The target is peptide deformylase from Pseudomonadota.

Target sequence: MTALKILRYPHKDLRKTALEVSSFDEKLAQTIQDMVTKMYLVRGWGLAATQIGILSRFFVMDISSEQNQPLCCVNPQIIASEGQIESEEDCLSLPGLYLTIVRAKQITLQYQDVNGNQHTQTFEGLSACCIQHEIDHLNGKLIIDHLSNLKRTRLMKKYEKMKMQSHCGDSACGHDHSHDHMHDHDHHSHVS

Starting minibinder: SAEDLFRRLAAEFSGDPEEQRILMRRFRVFAIRNADAPNMSEEELRALLVRIHEEPGEFYLRI

Structure prediction before any mutation:
């Protein structure tokens, strides 16, 4: 697996639930390393195994400014959460779609490292938001699932239309860096 | 600090507390990946504020 491919909506594997990891072997360690490298190449803050078609329960994350402090969480479980925070997110599996998601401001996470050692740690702010996003992926959830069914259907029709107009298989023009992305989060915030 | 100064600039830019909060959230995301943020001048922070307001997509968490 020297060249990992990030799956994009509506790929069916994005909706599958990841299975618990029971073997902490060299294959797992190599896959984690490849995922960290891929995460950096796409300038992501995190990447879940299900986003690369691996139905195993782990993700990688790095919020450091130097991109040199990767964290790998295997079999992650949120055991406590507190507060609320708005998180402005785009998903590597939904390029050009930007949503504001309400997440827990602080979480306490149980996880195993690459060697299978257990950890319990509290995360807050951006780290907490990233972890909740990646755990959603491991449960077959995408950021669009935070919308009502009606809003999601309307938004995804617009998203698919915009991707067809930009010739999503052809990157010869500057459309991929354009501001053709969707910001329908105003429909989320009417509950203020 | 640069964060305190940016907060004052955001308050000058918009009287709406909700918009101020959004600008501060985006500044914090920017600062994580930009180690020089604590050393930014007031002029640089004003330019950043305009960019954050007008082109917010680059200040989202890419996950």
């Amino acid at each position: 697996m020297t060249a990992l491919k990030i799956l994009r909506y509506p790929h069916k594997d994005l909706r599958k639930t990841a299975l618990e990891v029971s073997s902490f072997d060299e294959k797992l360690a190599q896959t984690i390393q490849d995922m960290v490298t891929k995460m950096y190449l796409v300038r992501g803050w995190g990447l879940a195994a299900t986003q690369i078609g691996i139905l195993s329960r782990f993700f990688v994350m790095d919020i450091s400014s130097e991109q040199n402090q990767p964290l790998c969480c295997v079999n992650p479980q949120i055991i406590a959460s507190e507060g609320q925070i708005e998180s402005e997110e785009d998903c590597l599996s939904l390029p050009g779609l930007y949503l504001t998601i309400v997440r827990a401001k602080q979480i306490t996470l149980q996880y195993q490292d690459v060697n299978g050692n257990q950890h319990t740690q509290t995360f807050e702010g951006l780290s907490a938001c990233c972890i909740q996003h990646e755990i959603d992926h491991l449960n077959g959830k995408l950021i669009i699932d935070h919308l009502s069914n009606l809003k999601r259907t309307r938004l995804m029709k617009k998203y698919e239309k915009m991707k067809m107009q930009s010739h999503c298989g052809d990157s010869a023009c500057g459309h991929d860096h354009s501001h053709d992305h969707m910001h329908d989060h105003d429909h989320h915030s009417h509950v203020s | 600090s640069a964060e305190d100064l940016f907060r004052r600039l955001a308050a000058e830019f918009s009287g709406d507390p909700e918009e101020q909060r959004i600008l501060m959230r985006r500044f914090r995301v920017f600062a994580i990946r930009n180690a020089d943020a604590p050393n930014m001048s007031e002029e640089e922070l004003r330019a950043l504020l305009v960019r954050i307001h007008e082109e917010p997509g680059e200040f989202y968490l890419r996950i």

All structures and binding outcomes here are computed predictions, with no measurements behind them.

The first variant carries R21E, in the binder's second helix, where R21 forms a salt bridge with target E86. With this edit, predicted affinity stays about where it was, and R21 is kept. E21 has no lasting contact, and binder Y60 loses its hydrogen bonds to target E88 and H183, so these polar links seem to contribute little.

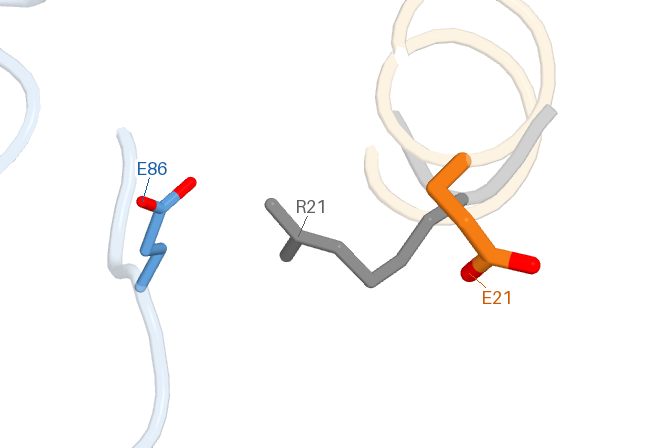
R21E beside target E86, with the old side chain in gray, the new one in orange and the target residue in blue. Here and below, any dashes link polar atoms that lie close in one sampled model; the description keeps to bonds found in a majority of the models.

R62L changes the binder's C-terminal strand. R62 lies against target G44 and L92, pairs backbones with W45 and makes a salt bridge with D90, close to the like-charged R43. The edit yields a binder predicted to grip less firmly than the starting design, and it is dropped. L62 cannot be placed reliably, so a preference for a long, charged side chain here is only a guess.

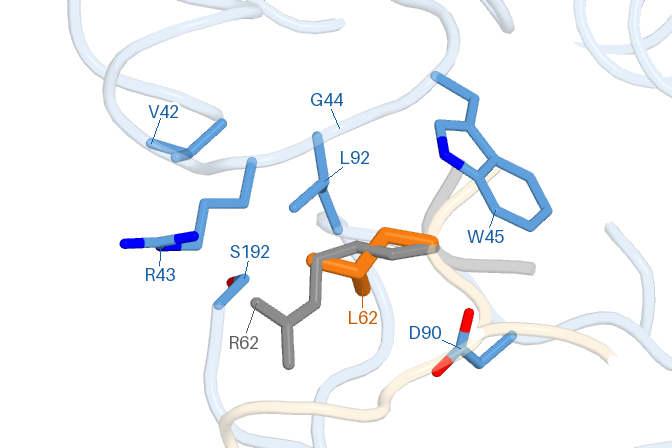
R62L among target R43, G44, W45, D90 and L92.

I63L alters the binder's last residue, which touches target G46, E89, C130, H133 and E134 and pairs backbones with D90 and L92. This variant is predicted to bind more tightly and becomes the best design so far. L63 trades target E134 for W45, and the backbone bond to L92 for one to Q51, while binder R62 loses its salt bridge. Moving the branch point away from the backbone may fit this pocket better.

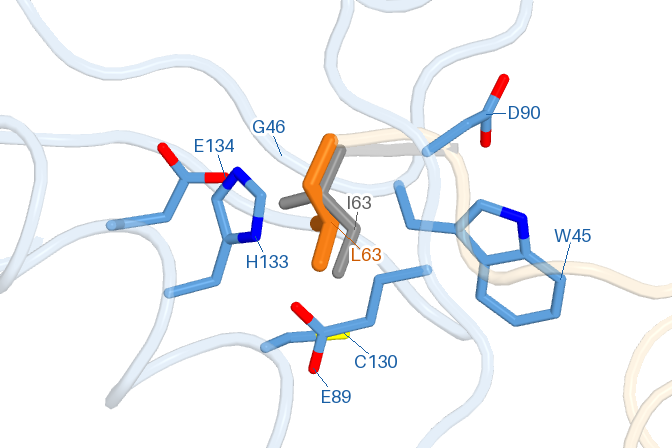
I63L with target W45, G46, C130, H133 and E134.

Y60V shrinks a binder loop residue that rests against target E88, E89 and Y98 and hydrogen-bonds to E88. With Y60V in place, the binder is expected to outbind the best design so far, and the edit is carried forward. V60 keeps those neighbours and adds D90, while binder P56 reaches target Y98 and binder L61 reaches target C130. The smaller side chain may let the loop and strand settle closer, although the second helix loses some packing.

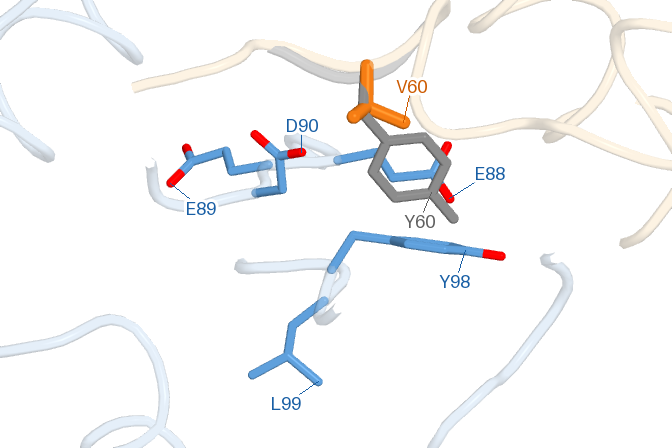
Y60V next to target E88, E89, D90 and Y98.

R33H replaces a binder helix arginine that touches target W45, S65 and Q67 and hydrogen-bonds to the backbone of D62 and S64. Predicted binding weakens, so R33 stays. H33 retains only W45, and binder I32, L61 and R62 also lose some packing. Histidine is probably too short to reach the target loop that arginine holds.

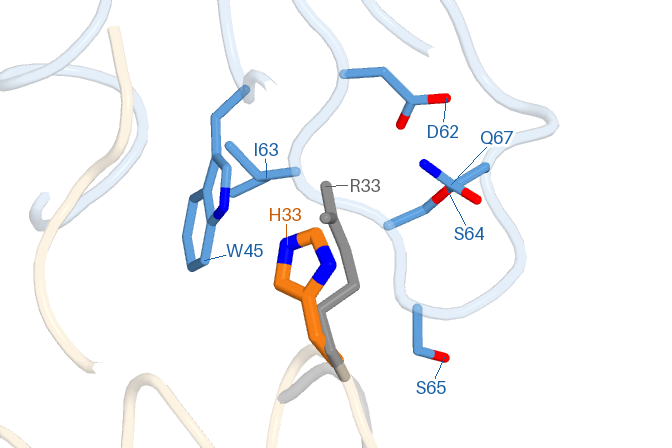
R33H near target W45, D62, S64, S65 and Q67.

The next variant combines I32A and R62K. Binder I32 touches target W45 and L126, while binder R62 now contacts target G44, D90 and L92 and bonds to the backbones of V42 and W45. With both edits, computed affinity rises, and both are kept. A32 touches only W45, and K62 keeps the arginine's partners except D90. Binder V60 also loses D90, but binder L63 gains a backbone hydrogen bond to target H133. The strand's end may sit better, though neither edit can be credited alone.

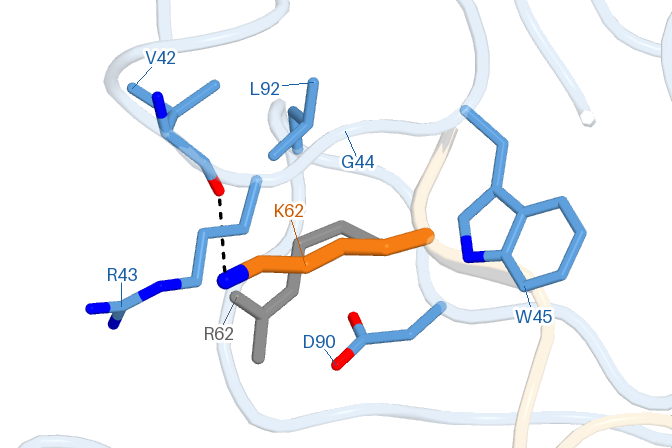
R62K among target V42, G44, W45, D90 and L92.

A35G, V60S and L61K come together. Binder A35 grazes target S65, and V60 lies against target E88 and Y98. Binder L61 sits among target W45, L126 and C130, pairing backbones with E88 and D90. The edits yield a binder predicted to grip far less firmly than the best design so far, and none is kept. G35 has no stable contact, S60 swaps its packing for a hydrogen bond to D90, and K61 loses C130 and the strand pairing, though it bonds to the E88 backbone. A charge in this nonpolar site is a plausible cause, but it is not tested alone.

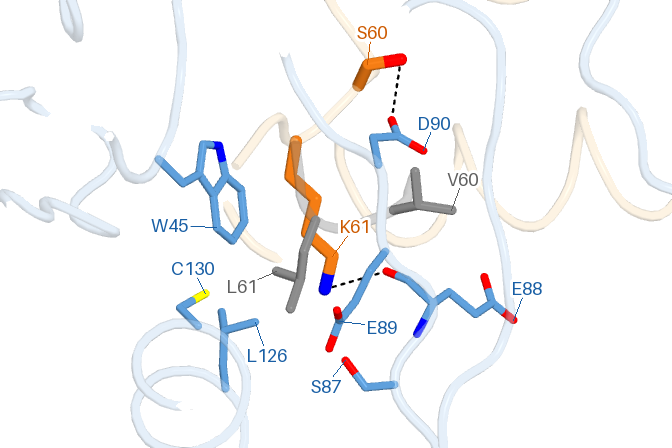
L61K and V60S with target W45, E88, D90, L126 and C130.

Another variant carries G57P, L61H and L63H. Binder G57 brushes target Y98, L61 occupies the site by target W45 and L126, and L63 lies by target G46, C130 and H133. This variant is predicted to bind far less tightly and is set aside. None of the new residues can be positioned with confidence, so contacts offer no explanation. Polar rings may be poor substitutes for the leucines, and proline may strain the loop.

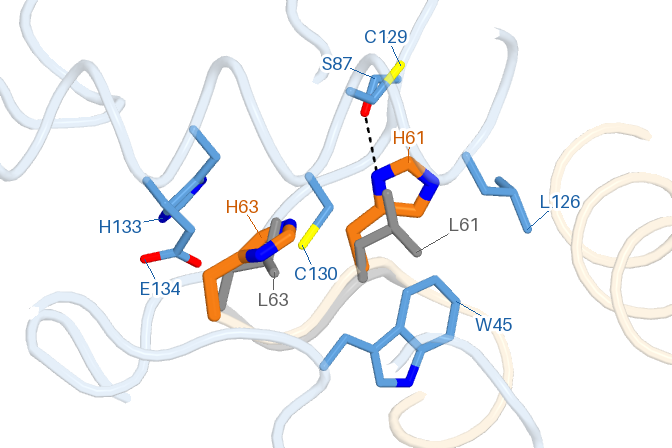
L63H and L61H with target W45, L126, C130 and H133.

E18K reverses a charge in the binder's second helix, where E18 sits near the likewise negative target E86. With E18K in place, the binder is expected to roughly match the best design so far, and E18 stays. K18 touches and hydrogen-bonds to target H188. That histidine-rich tail is probably flexible, which may be why the contact adds little.

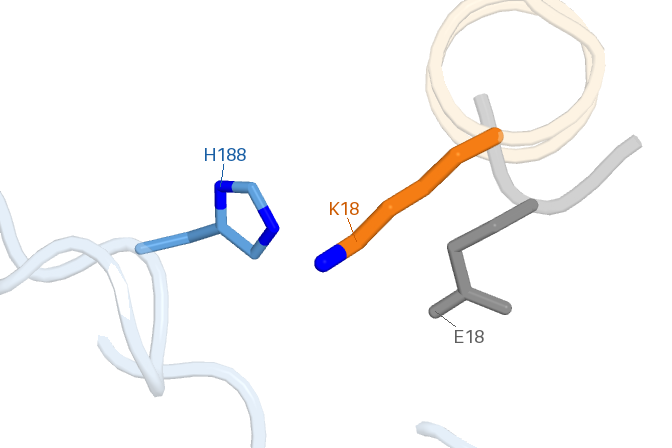
E18K beside target H188.

L61F is a lone edit to the binder leucine that contacts target W45, L126 and C130. Predicted binding weakens sharply, and the edit is discarded. F61 keeps W45, L126 and the backbone pairing, but exchanges C130 for E89. That modest shift hardly explains so large a loss, although a rigid ring may be unable to fit toward the cysteine as leucine does.

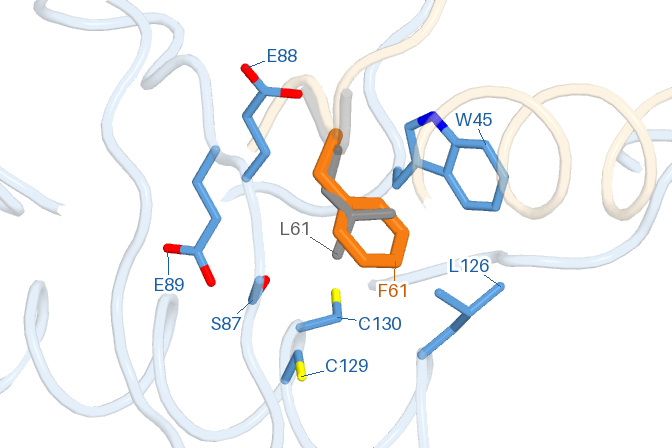
L61F among target W45, E89, L126 and C130.

R33A, V60I and L61R are made together. Binder R33 holds the backbone of target D62 and S64, V60 touches target E88 and Y98, and L61 lies against target W45, L126 and C130. With these edits, predicted affinity falls steeply, and none is carried forward. The modelled placement is too uncertain to read. Losing the arginine's reach at 33 and adding a charge at 61 would both agree with earlier variants, but their effects cannot be separated.

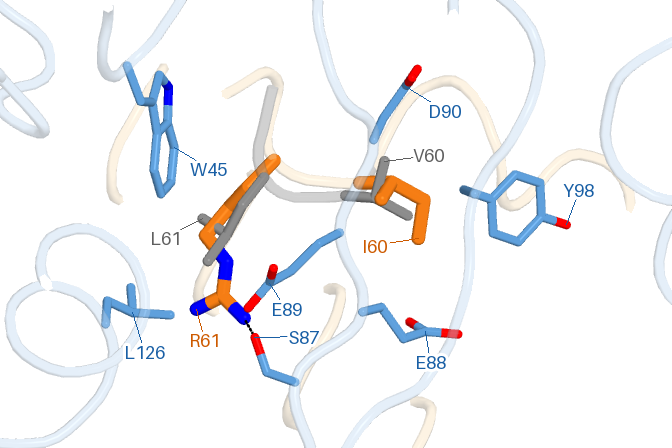
L61R and V60I with target W45, E88, D90, Y98 and L126.

L23Y changes a residue of the binder's second helix that has no regular contact with the target. It yields a binder predicted to grip about as firmly as the best design so far, and L23 is retained. Y23 finds no partner either, which probably explains the tolerance.

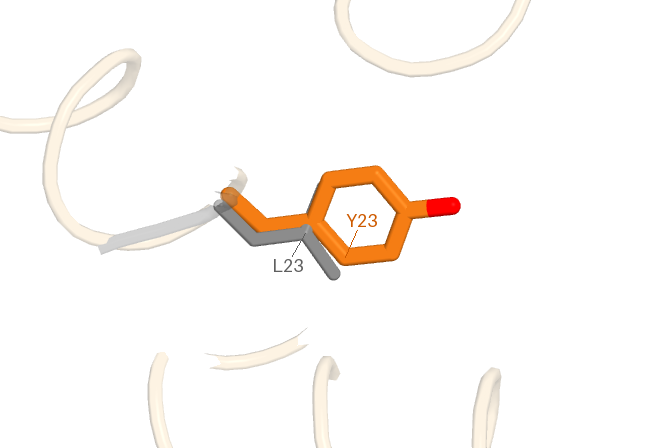
L23Y, with no target residue near enough to be drawn.

The next variant joins R25N, R26K and L61M. Binder R25 forms salt bridges with target E86 and E88, R26 forms one with E88, and L61 contacts target W45, L126 and C130. The variant is predicted to bind more tightly and becomes the best design so far. N25 hydrogen-bonds to both glutamates, K26 keeps its bridge and also rests against E88, and M61 reaches target C129 in place of C130. Binder V60 regains target E89 and D90, while binder K62 loses target V42 and L92. Flexible, nonpolar methionine may suit the site, but the helix edits could equally account for the gain.

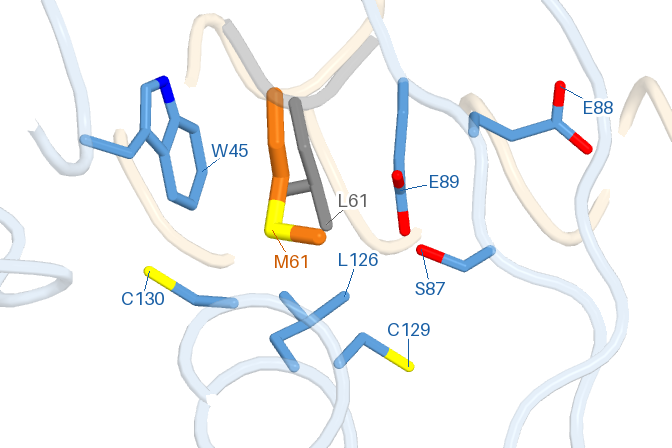
L61M among target W45, L126, C129 and C130.

E58N removes a charge from a binder loop residue that only skims target S192. With E58N in place, the binder is expected to perform much like the best design so far, and the edit is not kept. N58 has no persistent contact. Binder K62 recovers target V42 and L92, which suggests those contacts matter little.

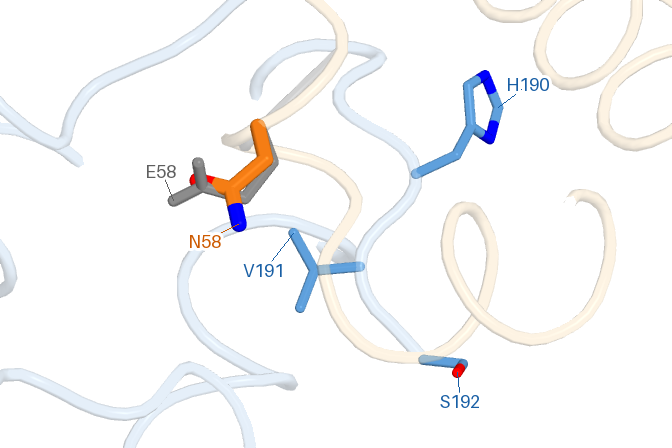
E58N near target H190, V191 and S192.

R21I, V29F and E55K are tried together. Binder R21 pairs with target E86, V29 touches target W45, and E55 has no settled partner. Predicted binding is greatly weakened, and the edits are dropped. I21 and K55 make no lasting contacts, F29 still touches W45, and binder N25 loses its hold on target E86 and E88. Since R21E was tolerated, the bulky F29 displacing the helix is a reasonable suspect, though no variant isolates it.

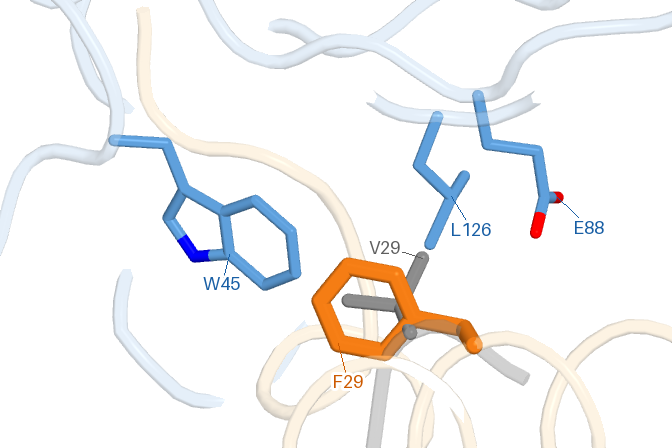
V29F beside target W45, E88 and L126.

The best design overall carries R25N, R26K, I32A, Y60V, L61M, R62K and I63L. It is predicted to bind far better than the start, and its interface is modelled with confidence.

Final sequence: SAEDLFRRLAAEFSGDPEEQRILMNKFRVFAARNADAPNMSEEELRALLVRIHEEPGEFVMKL

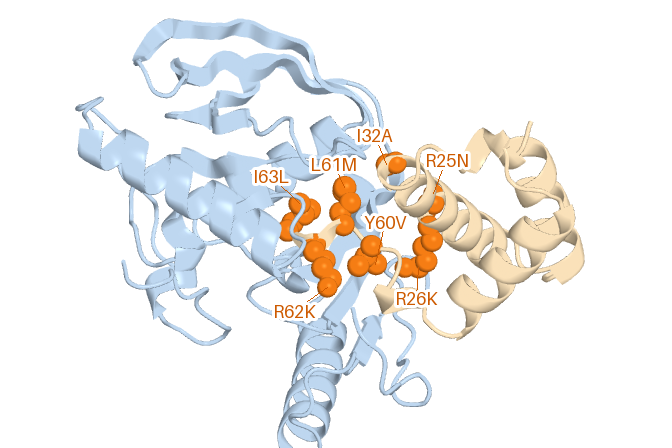
The whole final complex, with the target in pale blue, the binder in pale orange and side chains that differ from the start as orange spheres.

The predictions favor a binder whose C-terminal strand pairs with the backbone of target W45, E88 and D90. Along that stretch of the binder, they favor compact valine at 60, nonaromatic, nonpolar leucine or methionine at 61, lysine or arginine at 62, and leucine at 63 beside target C130 and H133. On the binder's helix, they favor arginine at 33 to reach the target loop, small side chains at 29 and 32 against target W45, and polar or positive ones at 25 and 26 facing target E86 and E88. Of these helix preferences, only the one at 33 rests on a lone edit.

The edits tried alone at binder positions 18, 21, 23 and 58 make little predicted difference. The predictions disfavor phenylalanine at 61, leucine at 62 and histidine at 33 and, less certainly because other edits came with them, a charged or polar residue at 61 and a bulky ring at 29.